Substitutions in an antibody Fv against a bacterial DUF4926 domain-containing protein

Target, a bacterial DUF4926 domain-containing protein: MIKELDTVVLIRDIREYGLASGDIGVVVYSYKNGDSYEVEFVTADGKTLAVLTLTSKEIRPMKNREILHVREIAEVI

Starting Fv, numbered sequentially along each chain: VH: EVQLVQSGAEVKKPGSSVKVSCKASGGTFNDYIISWVRQAPGQGLEWMGAIMLVRDKANYAQKFQGRVTITADESTSTAYMELSSLRSEDTAVYYCARQEIDDWYFEYWGQGTLVTVSS VL: NFMLTQPHSVSESPGKTVTISCTRSSGSIDDHTVQWYQQRPGSAPTTVIYENNKRLSGVPDRFSGSIDSSSNSASLTISGLKTEDEADYYCQSSPSRLGNHIFGGGTKLTVL

Modelled complex:
């Protein structure tokens, strides 16, 4: 169950915002209608890359046995 | 019933800052998101940023990141937008707009604040 | 972020029907709801359509909104056109409730 301030993991690419499956976000707000969350994605220097309204179709909780990995957003397309 | 009343027009010099206020009446302050939208003379609407009041959390358009600060004061039911390092192209009418936290649209708009940047 | 493209202007006679288009540049128009705002000269914008096709309270039922997935666009349709409908119209869509709110460039409607 995803709660506010939880760390969540993208399960899909969102290329419009430079986001990829596996990227880490933080839940800012859980909306009253249930399965809808405001999620912020930040770079290591604390700058907000995107704030998105997402559902459980785009995010999942971080698993206990997962190792955090980094991805540089300046990736050329 | 619901009103968003903005501070008066301002004339500023390049390189200075401006802080526009938006006092909200009606409803519970923390139930809303307040956005700031500007409109240069003869131009379209441009979103600058917003604040989710219940979380005191702001989000900014990339174009304004580093120059804009959006804050709120629950005790006075007032949101603020401060734009720094003003340039002549920042001359515009600045609107605040309110949305319910669960909604996607701006339910109410302030009357607008003209900010003129000239030397 | 994506862009929303509108015609710069449209005109039509009183009593006729006009449609204002709003085309999304990247990604699908179906990903996020589309809102429509009316702005009369010298005034703040007001909402006419939200969530693609819902009218705000007090908006006449001659205003309607629609989505066309095949052209990746939204449309505002005004039937029974009246001179008071002369205004600028903006579409808007957003990936989140906290922004980034994207506005179309605006369409000036002239009623001749």
């Amino acid at each position: 169950m995803i709660k506010e301030l939880d760390t969540v993991v993208l399960i899909r690419d969102i290329r419009e915002y430079g986001l990829a499956s596996g990227d880490i976000g933080v839940v800012v707000y859980s909306y009253k209608n249930g399965d809808s969350y405001e999620v912020e994605f930040v770079t290591a220097d604390g700058k907000t890359l995107a704030v998105l309204t997402l559902t459980s179709k785009e995010i999942r909780p971080m698993k206990n046995r997962e190792i955090l990995h980094v991805r540089e957003i300046a990736e050329v397309i | 019933e619901v009103q968003l009343v903005q501070s008066g027009a301002e004339v500023k010099k390049p390189g200075s800052s401006v802080k526009v206020s938006c006092k909200a009446s009606g409803g519970t302050f923390n139930d809303y998101i307040i956005s700031w939208v500007r409109q240069a003379p003869g131009q379209g609407l441009e979103w600058m940023g917003a604040i989710m009041l219940v979380r005191d959390k702001a989000n900014y358009a990339q174009k304004f990141q580093g120059r804009v600060t959006i804050t709120a004061d629950e005790s006075t039911s007032t949101a603020y937008m401060e734009l720094s390092s003003l340039r002549s192209e920042d001359t515009a009418v600045y609107y605040c707009a309110r949305q319910e936290i669960d909604d996607w649209y701006f339910e109410y708009w302030g009357q607008g604040t003209l900010v003129t940047v000239s030397s | 972020n994506f862009m929303l493209t509108q015609p710069h202007s449209v005109s039509e006679s009183p009593g006729k029907t006009v449609t204002i288009s709003c085309t999304r540049s990247s990604g699908s128009i179906d990903d996020h709801t589309v809102q429509w705002y009316q702005q009369r000269p010298g005034s703040a914008p007001t909402t006419v359509i939200y969530e693609n096709n819902k009218r705000l309270s007090g908006v006449p039922d001659r205003f309607s909104g629609s989505i066309d997935s095949s052209s990746n666009s939204a449309s505002l349709t005004i039937s029974g056109l009246k001179t008071e409908d002369e205004a600028d119209y903006y579409c808007q869509s957003s990936p989140s409730r906290l922004g980034n709110h994207i506005f179309g460039g605006g369409t000036k409607l002239t009623v001749l």

Every structure and outcome described here came from computational prediction, and none was measured.

1. The first trial was VL D31G+S96N. VL D31 sat near the like-charged target E16, while VL S96 hydrogen-bonded to target E38 and the V51 backbone and nestled against target V51, L52 and T53. In the prediction, the pair seemed to hurt binding, so the starting design remained the parent. The complex could not be modelled with confidence, leaving no new contacts to interpret. Asparagine may have crowded the serine's site, or glycine may have loosened CDR-L1.

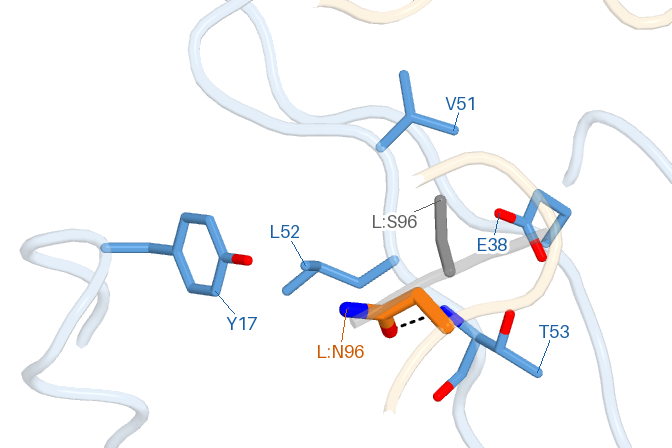
VL S96N near target E38, V51, L52 and T53, with the old side chain gray, the new one orange and target residues blue. Each close-up shows one of several predicted models, with close polar atoms joined by dashes; some don't hold up in repeat predictions, and the text doesn't count them.

2. Next came VL P95Y+L98F in CDR-L3. The proline rested on target Y17 and L52 and shared a backbone hydrogen bond with T53; the leucine touched target V51 and bonded through its backbone to E38. The predicted binding outlook was neutral, and the parent stayed. VL Y95 kept the backbone bond and gained a hydrogen bond to target E16, while VL F98 leaned on target E38. Losses elsewhere, including the salt bridge from VL R24 to target E16, may have offset the gains.

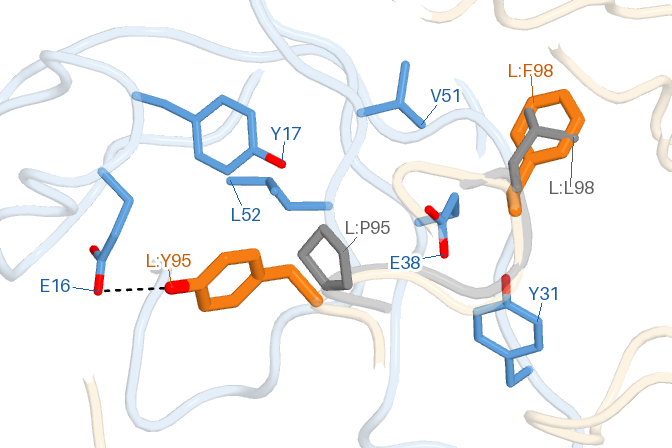
VL P95Y+L98F with target E16, Y17, E38, V51 and L52.

3. VL H32Y replaced a CDR-L1 histidine that only grazed target Y17. Once it was introduced, the modelled binder became neither tighter nor weaker, and the substitution was dropped. The tyrosine found no lasting contact with the target, which probably explained the lack of effect.

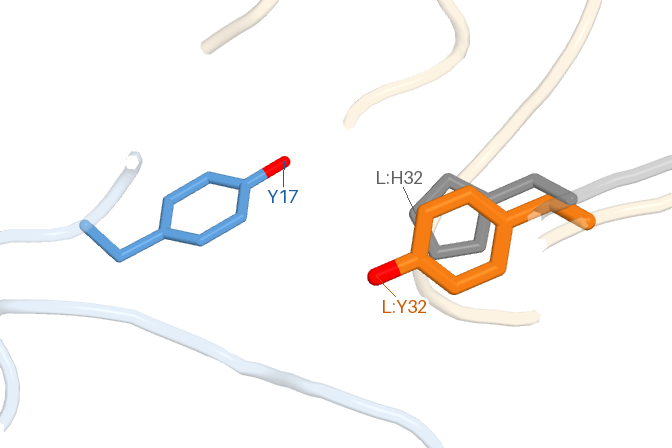
VL H32Y beside target Y17.

4. VL D31Y+R97K changed the aspartate near target E16 and an arginine that lay against target Y31, hydrogen-bonded to S36 and bonded through its backbone to E38 and T53. When both were applied, binding was expected to persist about unchanged, so the parent was retained. VL Y31 merely brushed target E16, and VL K97 held on to target Y31 and T53 but lost the other bonds. Any relief of charge repulsion may have been cancelled by those losses.

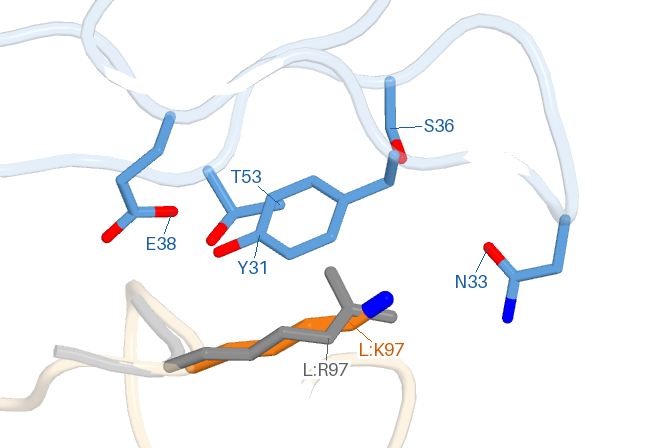
VL R97K with target Y31, S36, E38 and T53.

5. VH R55N+K57Y altered CDR-H2. The arginine formed a salt bridge with target E4, bonded to the V28 backbone and touched Y29; the lysine lay on target V28 and paired with E40. With these substitutions, predicted engagement was enhanced, and this design became the parent. VH N55 kept the backbone bond, while VH Y57 lay across target V28 and E40 and hydrogen-bonded to E40. The salt bridges were gone, suggesting that fit mattered more here than charge pairing, though this trial could not divide the credit.

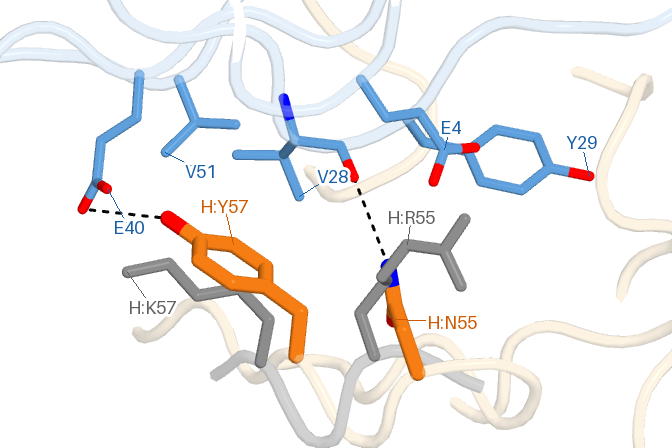
VH R55N+K57Y with target E4, V28, Y29 and E40.

6. In VH W104F + VL L98F, the original tryptophan rested on target T53 and the leucine on target E38 and V51. Introducing the pair decreased predicted affinity, and it was discarded. VH F104 still reached target T53, but VL F98 gave up target V51, and VH Y57 no longer pressed against target E40. Since VL L98F had been part of a neutral pair in trial 2, the smaller ring at VH 104 was a plausible cause, although it was never tested alone.

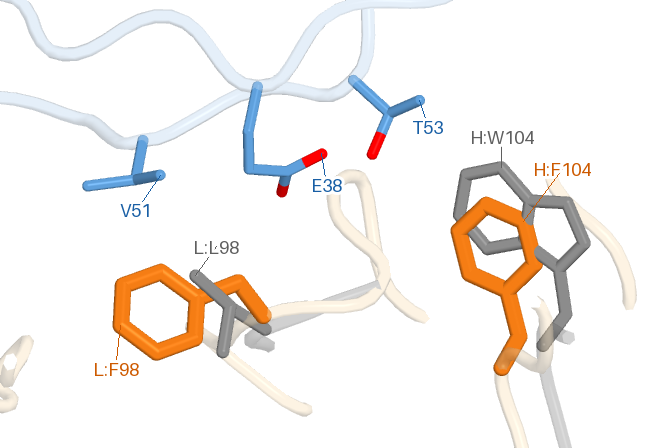
VH W104F + VL L98F with target E38, V51 and T53.

7. VL P95N replaced the proline that contacted target Y17 and L52 and paired with the T53 backbone. The substitution seemed to help modelled binding and was carried forward. The asparagine preserved the backbone pairing and the contact with target Y17, and added a hydrogen bond to target E16. Elsewhere, VH Y57 reached target V51, and VL D31 was no longer close to target E16. A compact polar side chain apparently suited this acidic loop, perhaps helped by those adjustments.

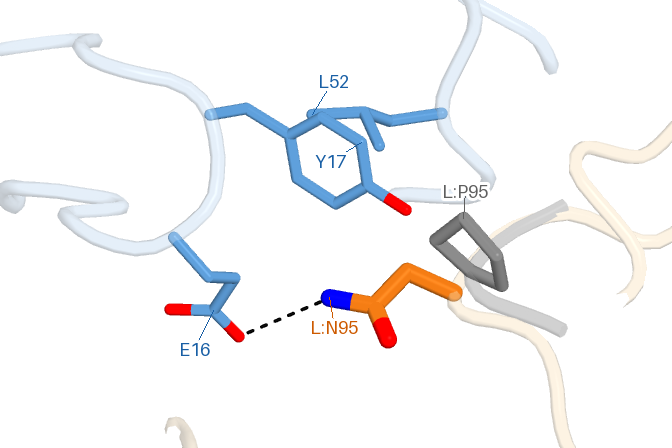
VL P95N with target E16, Y17 and L52.

8. VH N55F+Y57I exchanged the asparagine bonded to the target V28 backbone and the tyrosine that covered target V28, E40 and V51. The computed binding outlook was strongly negative, and the parent stood. VH F55 met target E4 and Y29 without making the backbone bond, and VH I57 scarcely reached target V28. Neither new side chain could form hydrogen bonds, and that loss, together with the reduced coverage at VH 57, probably explained the drop.

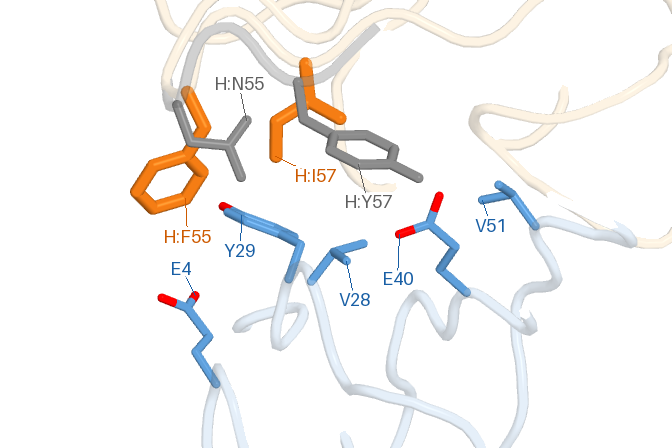
VH N55F+Y57I with target E4, V28, Y29, E40 and V51.

9. VH N55R restored the starting arginine in place of the asparagine bonded to the target V28 backbone. Once it was back, the Fv became a weaker predicted binder, so the asparagine stayed. The arginine kept that bond and recovered both its salt bridge with target E4 and its contact with Y29, so the contacts did not explain the result. One possibility was that ordering and desolvating a long charged side chain cost more than it returned.

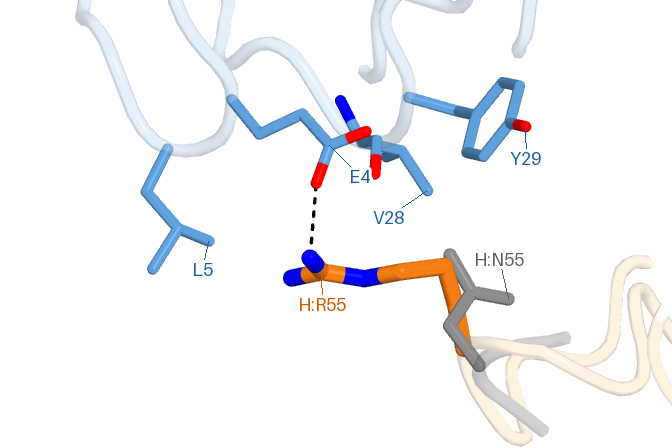
VH N55R with target E4, V28 and Y29.

10. VH I101F + VL N100T changed a CDR-H3 isoleucine resting on target Y29 and an asparagine at the fringe of target Y17. When they were applied, binding was predicted to weaken greatly, and neither was kept. VH F101 contacted target Y29 and Y31, while VL T100 remained peripheral. The binding pose shifted, separating VH Y57 from target V51 and VH D102 from target N33. The bulkier ring may have pushed the Fv out of position, though its effect was not isolated.

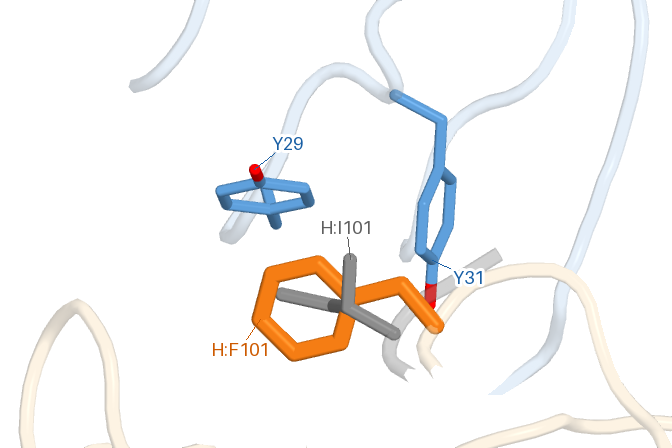
VH I101F with target Y29 and Y31.

11. VH D102S + VL S96Y removed an aspartate hydrogen-bonded to target N33 and a serine that bonded to target E38 and touched L52. With this pair, predicted engagement was severely impaired, and the parent was unchanged. VH S102 only skimmed target Y31. VL Y96 spread over target Y17, L52 and T53 but lacked the E38 bond, while VL N1 and VL R24 lost their links to target E16. A large ring in the serine's place may have disturbed its neighbours, with the missing aspartate possibly adding to the cost.

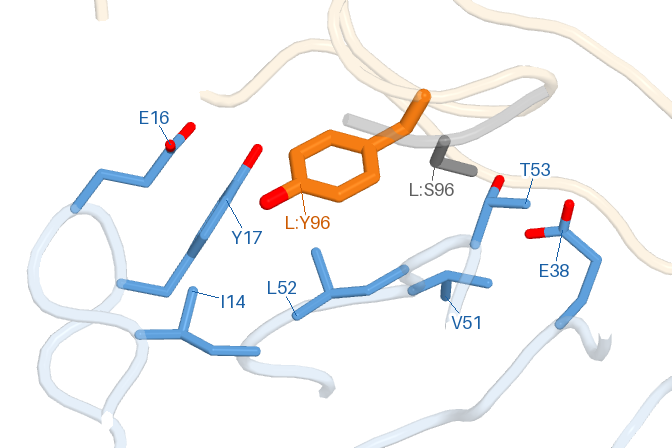
VL S96Y with target E16, Y17, E38, L52 and T53.

12. In VH M52V + VL N95Y, the outgoing methionine lay against target Y29, and the asparagine engaged target E16, Y17 and the T53 backbone. Introducing both sharply decreased computed affinity, so they were set aside. VL Y95 retained those partners and added target L52, but VH V52 hardly reached target Y29, and VH D102 lost target N33. Because VL Y95 had been tolerated in trial 2, albeit in another background, the shortened VH side chain was the likelier cause.

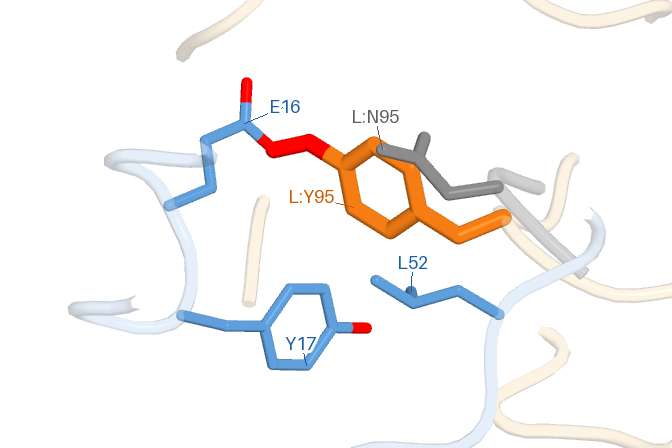
VL N95Y with target E16, Y17 and L52.

13. VH M52I+V54F changed neighbouring residues that both sat against target Y29. The combination seemed to hurt predicted binding badly and was not retained. VH I52 still touched target Y29, but VH F54 made no stable contact. VH Y57 also lost target V51, and VH D102 lost target N33. Hydrophobicity alone was apparently insufficient here: branching near the backbone at VH 52, extra bulk at VH 54, or both may have spoiled the fit.

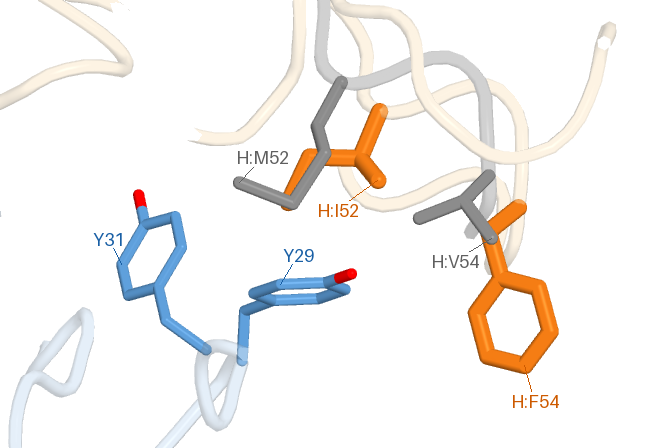
VH M52I+V54F with target Y29 and Y31.

14. VL H32Y+R97I replaced a histidine with no consistent target contact and the arginine that touched target Y31 and bonded to S36 and T53. The predicted binding outlook was positive, making this the new parent. VL Y32 hydrogen-bonded to target R12, while VL I97 fitted against target Y31 and T53 and kept its backbone bond to T53. VH D102 switched from target N33 to K32. VL H32Y alone had been neutral in trial 3, but had made no bond to target R12 there, so the gain could have come from either substitution or their combination.

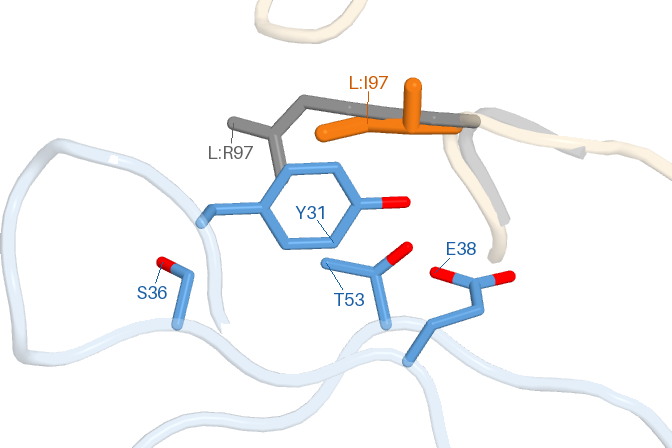
VL R97I with target Y31, S36, E38 and T53.

15. VH Y57R replaced the tyrosine that spanned target V28, E40 and V51 and hydrogen-bonded to E40. Once it was introduced, the modelled binder became much weaker, and the tyrosine was kept. The arginine touched target V28 and formed a salt bridge with E40 but missed V51, and VL Y32 lost its bond to target R12. As with the starting lysine, a charge pair seemed a poor substitute for a broad ring carrying a hydroxyl.

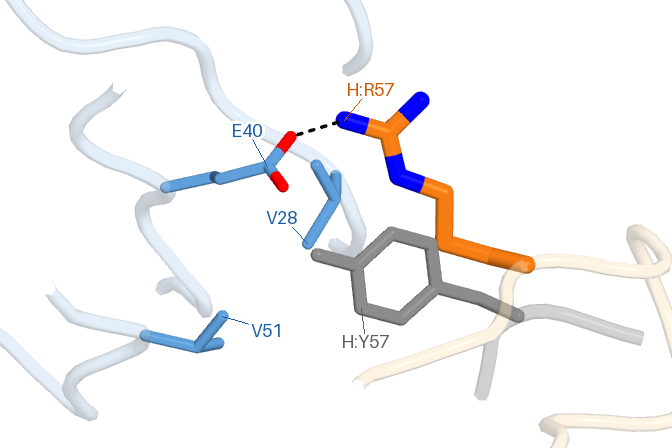
VH Y57R with target V28, E40 and V51.

16. VL S96R changed the serine that bonded to target E38 and rested against L52. When it was applied, contact with the target was expected to weaken greatly, and the parent was retained. No reliable binding pose emerged, so the new contacts were unknown. Asparagine and tyrosine at this position had also appeared in poorer designs, suggesting that the site had little room for anything larger than serine.

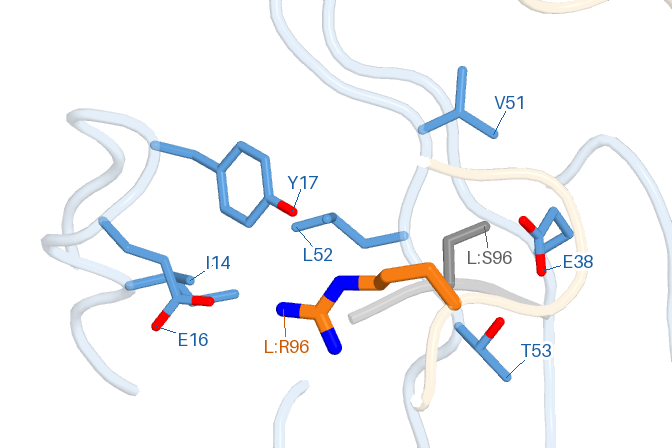
VL S96R with target Y17, E38, V51, L52 and T53.

The best design came from trial 14 and carried VH R55N+K57Y and VL H32Y+P95N+R97I. It was predicted to bind far better than the starting Fv, and its interface was modelled with confidence.

Final design: VH: EVQLVQSGAEVKKPGSSVKVSCKASGGTFNDYIISWVRQAPGQGLEWMGAIMLVNDYANYAQKFQGRVTITADESTSTAYMELSSLRSEDTAVYYCARQEIDDWYFEYWGQGTLVTVSS VL: NFMLTQPHSVSESPGKTVTISCTRSSGSIDDYTVQWYQQRPGSAPTTVIYENNKRLSGVPDRFSGSIDSSSNSASLTISGLKTEDEADYYCQSSNSILGNHIFGGGTKLTVL

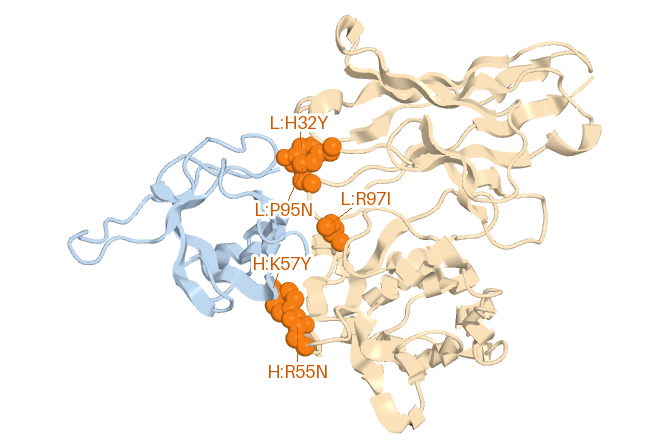
The whole final complex, with the target pale blue, the binder pale orange and side chains that differ from the start as orange spheres.

On VH, the predictions favored neutral hydrogen-bonding side chains against the target's strands: asparagine at VH 55 for the target V28 backbone, and tyrosine at VH 57 across target V28, E40 and V51. They also favored leaving VH M52, V54 and I101 around target Y29, VH D102 by target K32 and VH W104 on target T53, although these positions were only ever changed in pairs.

On VL, they favored a small serine at VL 96 bonded to target E38, and asparagine at VL 95 reaching target E16 while preserving the backbone pairing with T53. Isoleucine at VL 97, against target Y31 and T53, was favored together with tyrosine at VL 32, bonded to target R12. The changes to avoid were added bulk at VL 96, reshaping the hydrophobic cluster around target Y29, and arginine at VH 55 or 57, where even a salt bridge to a target glutamate came with weaker predicted binding.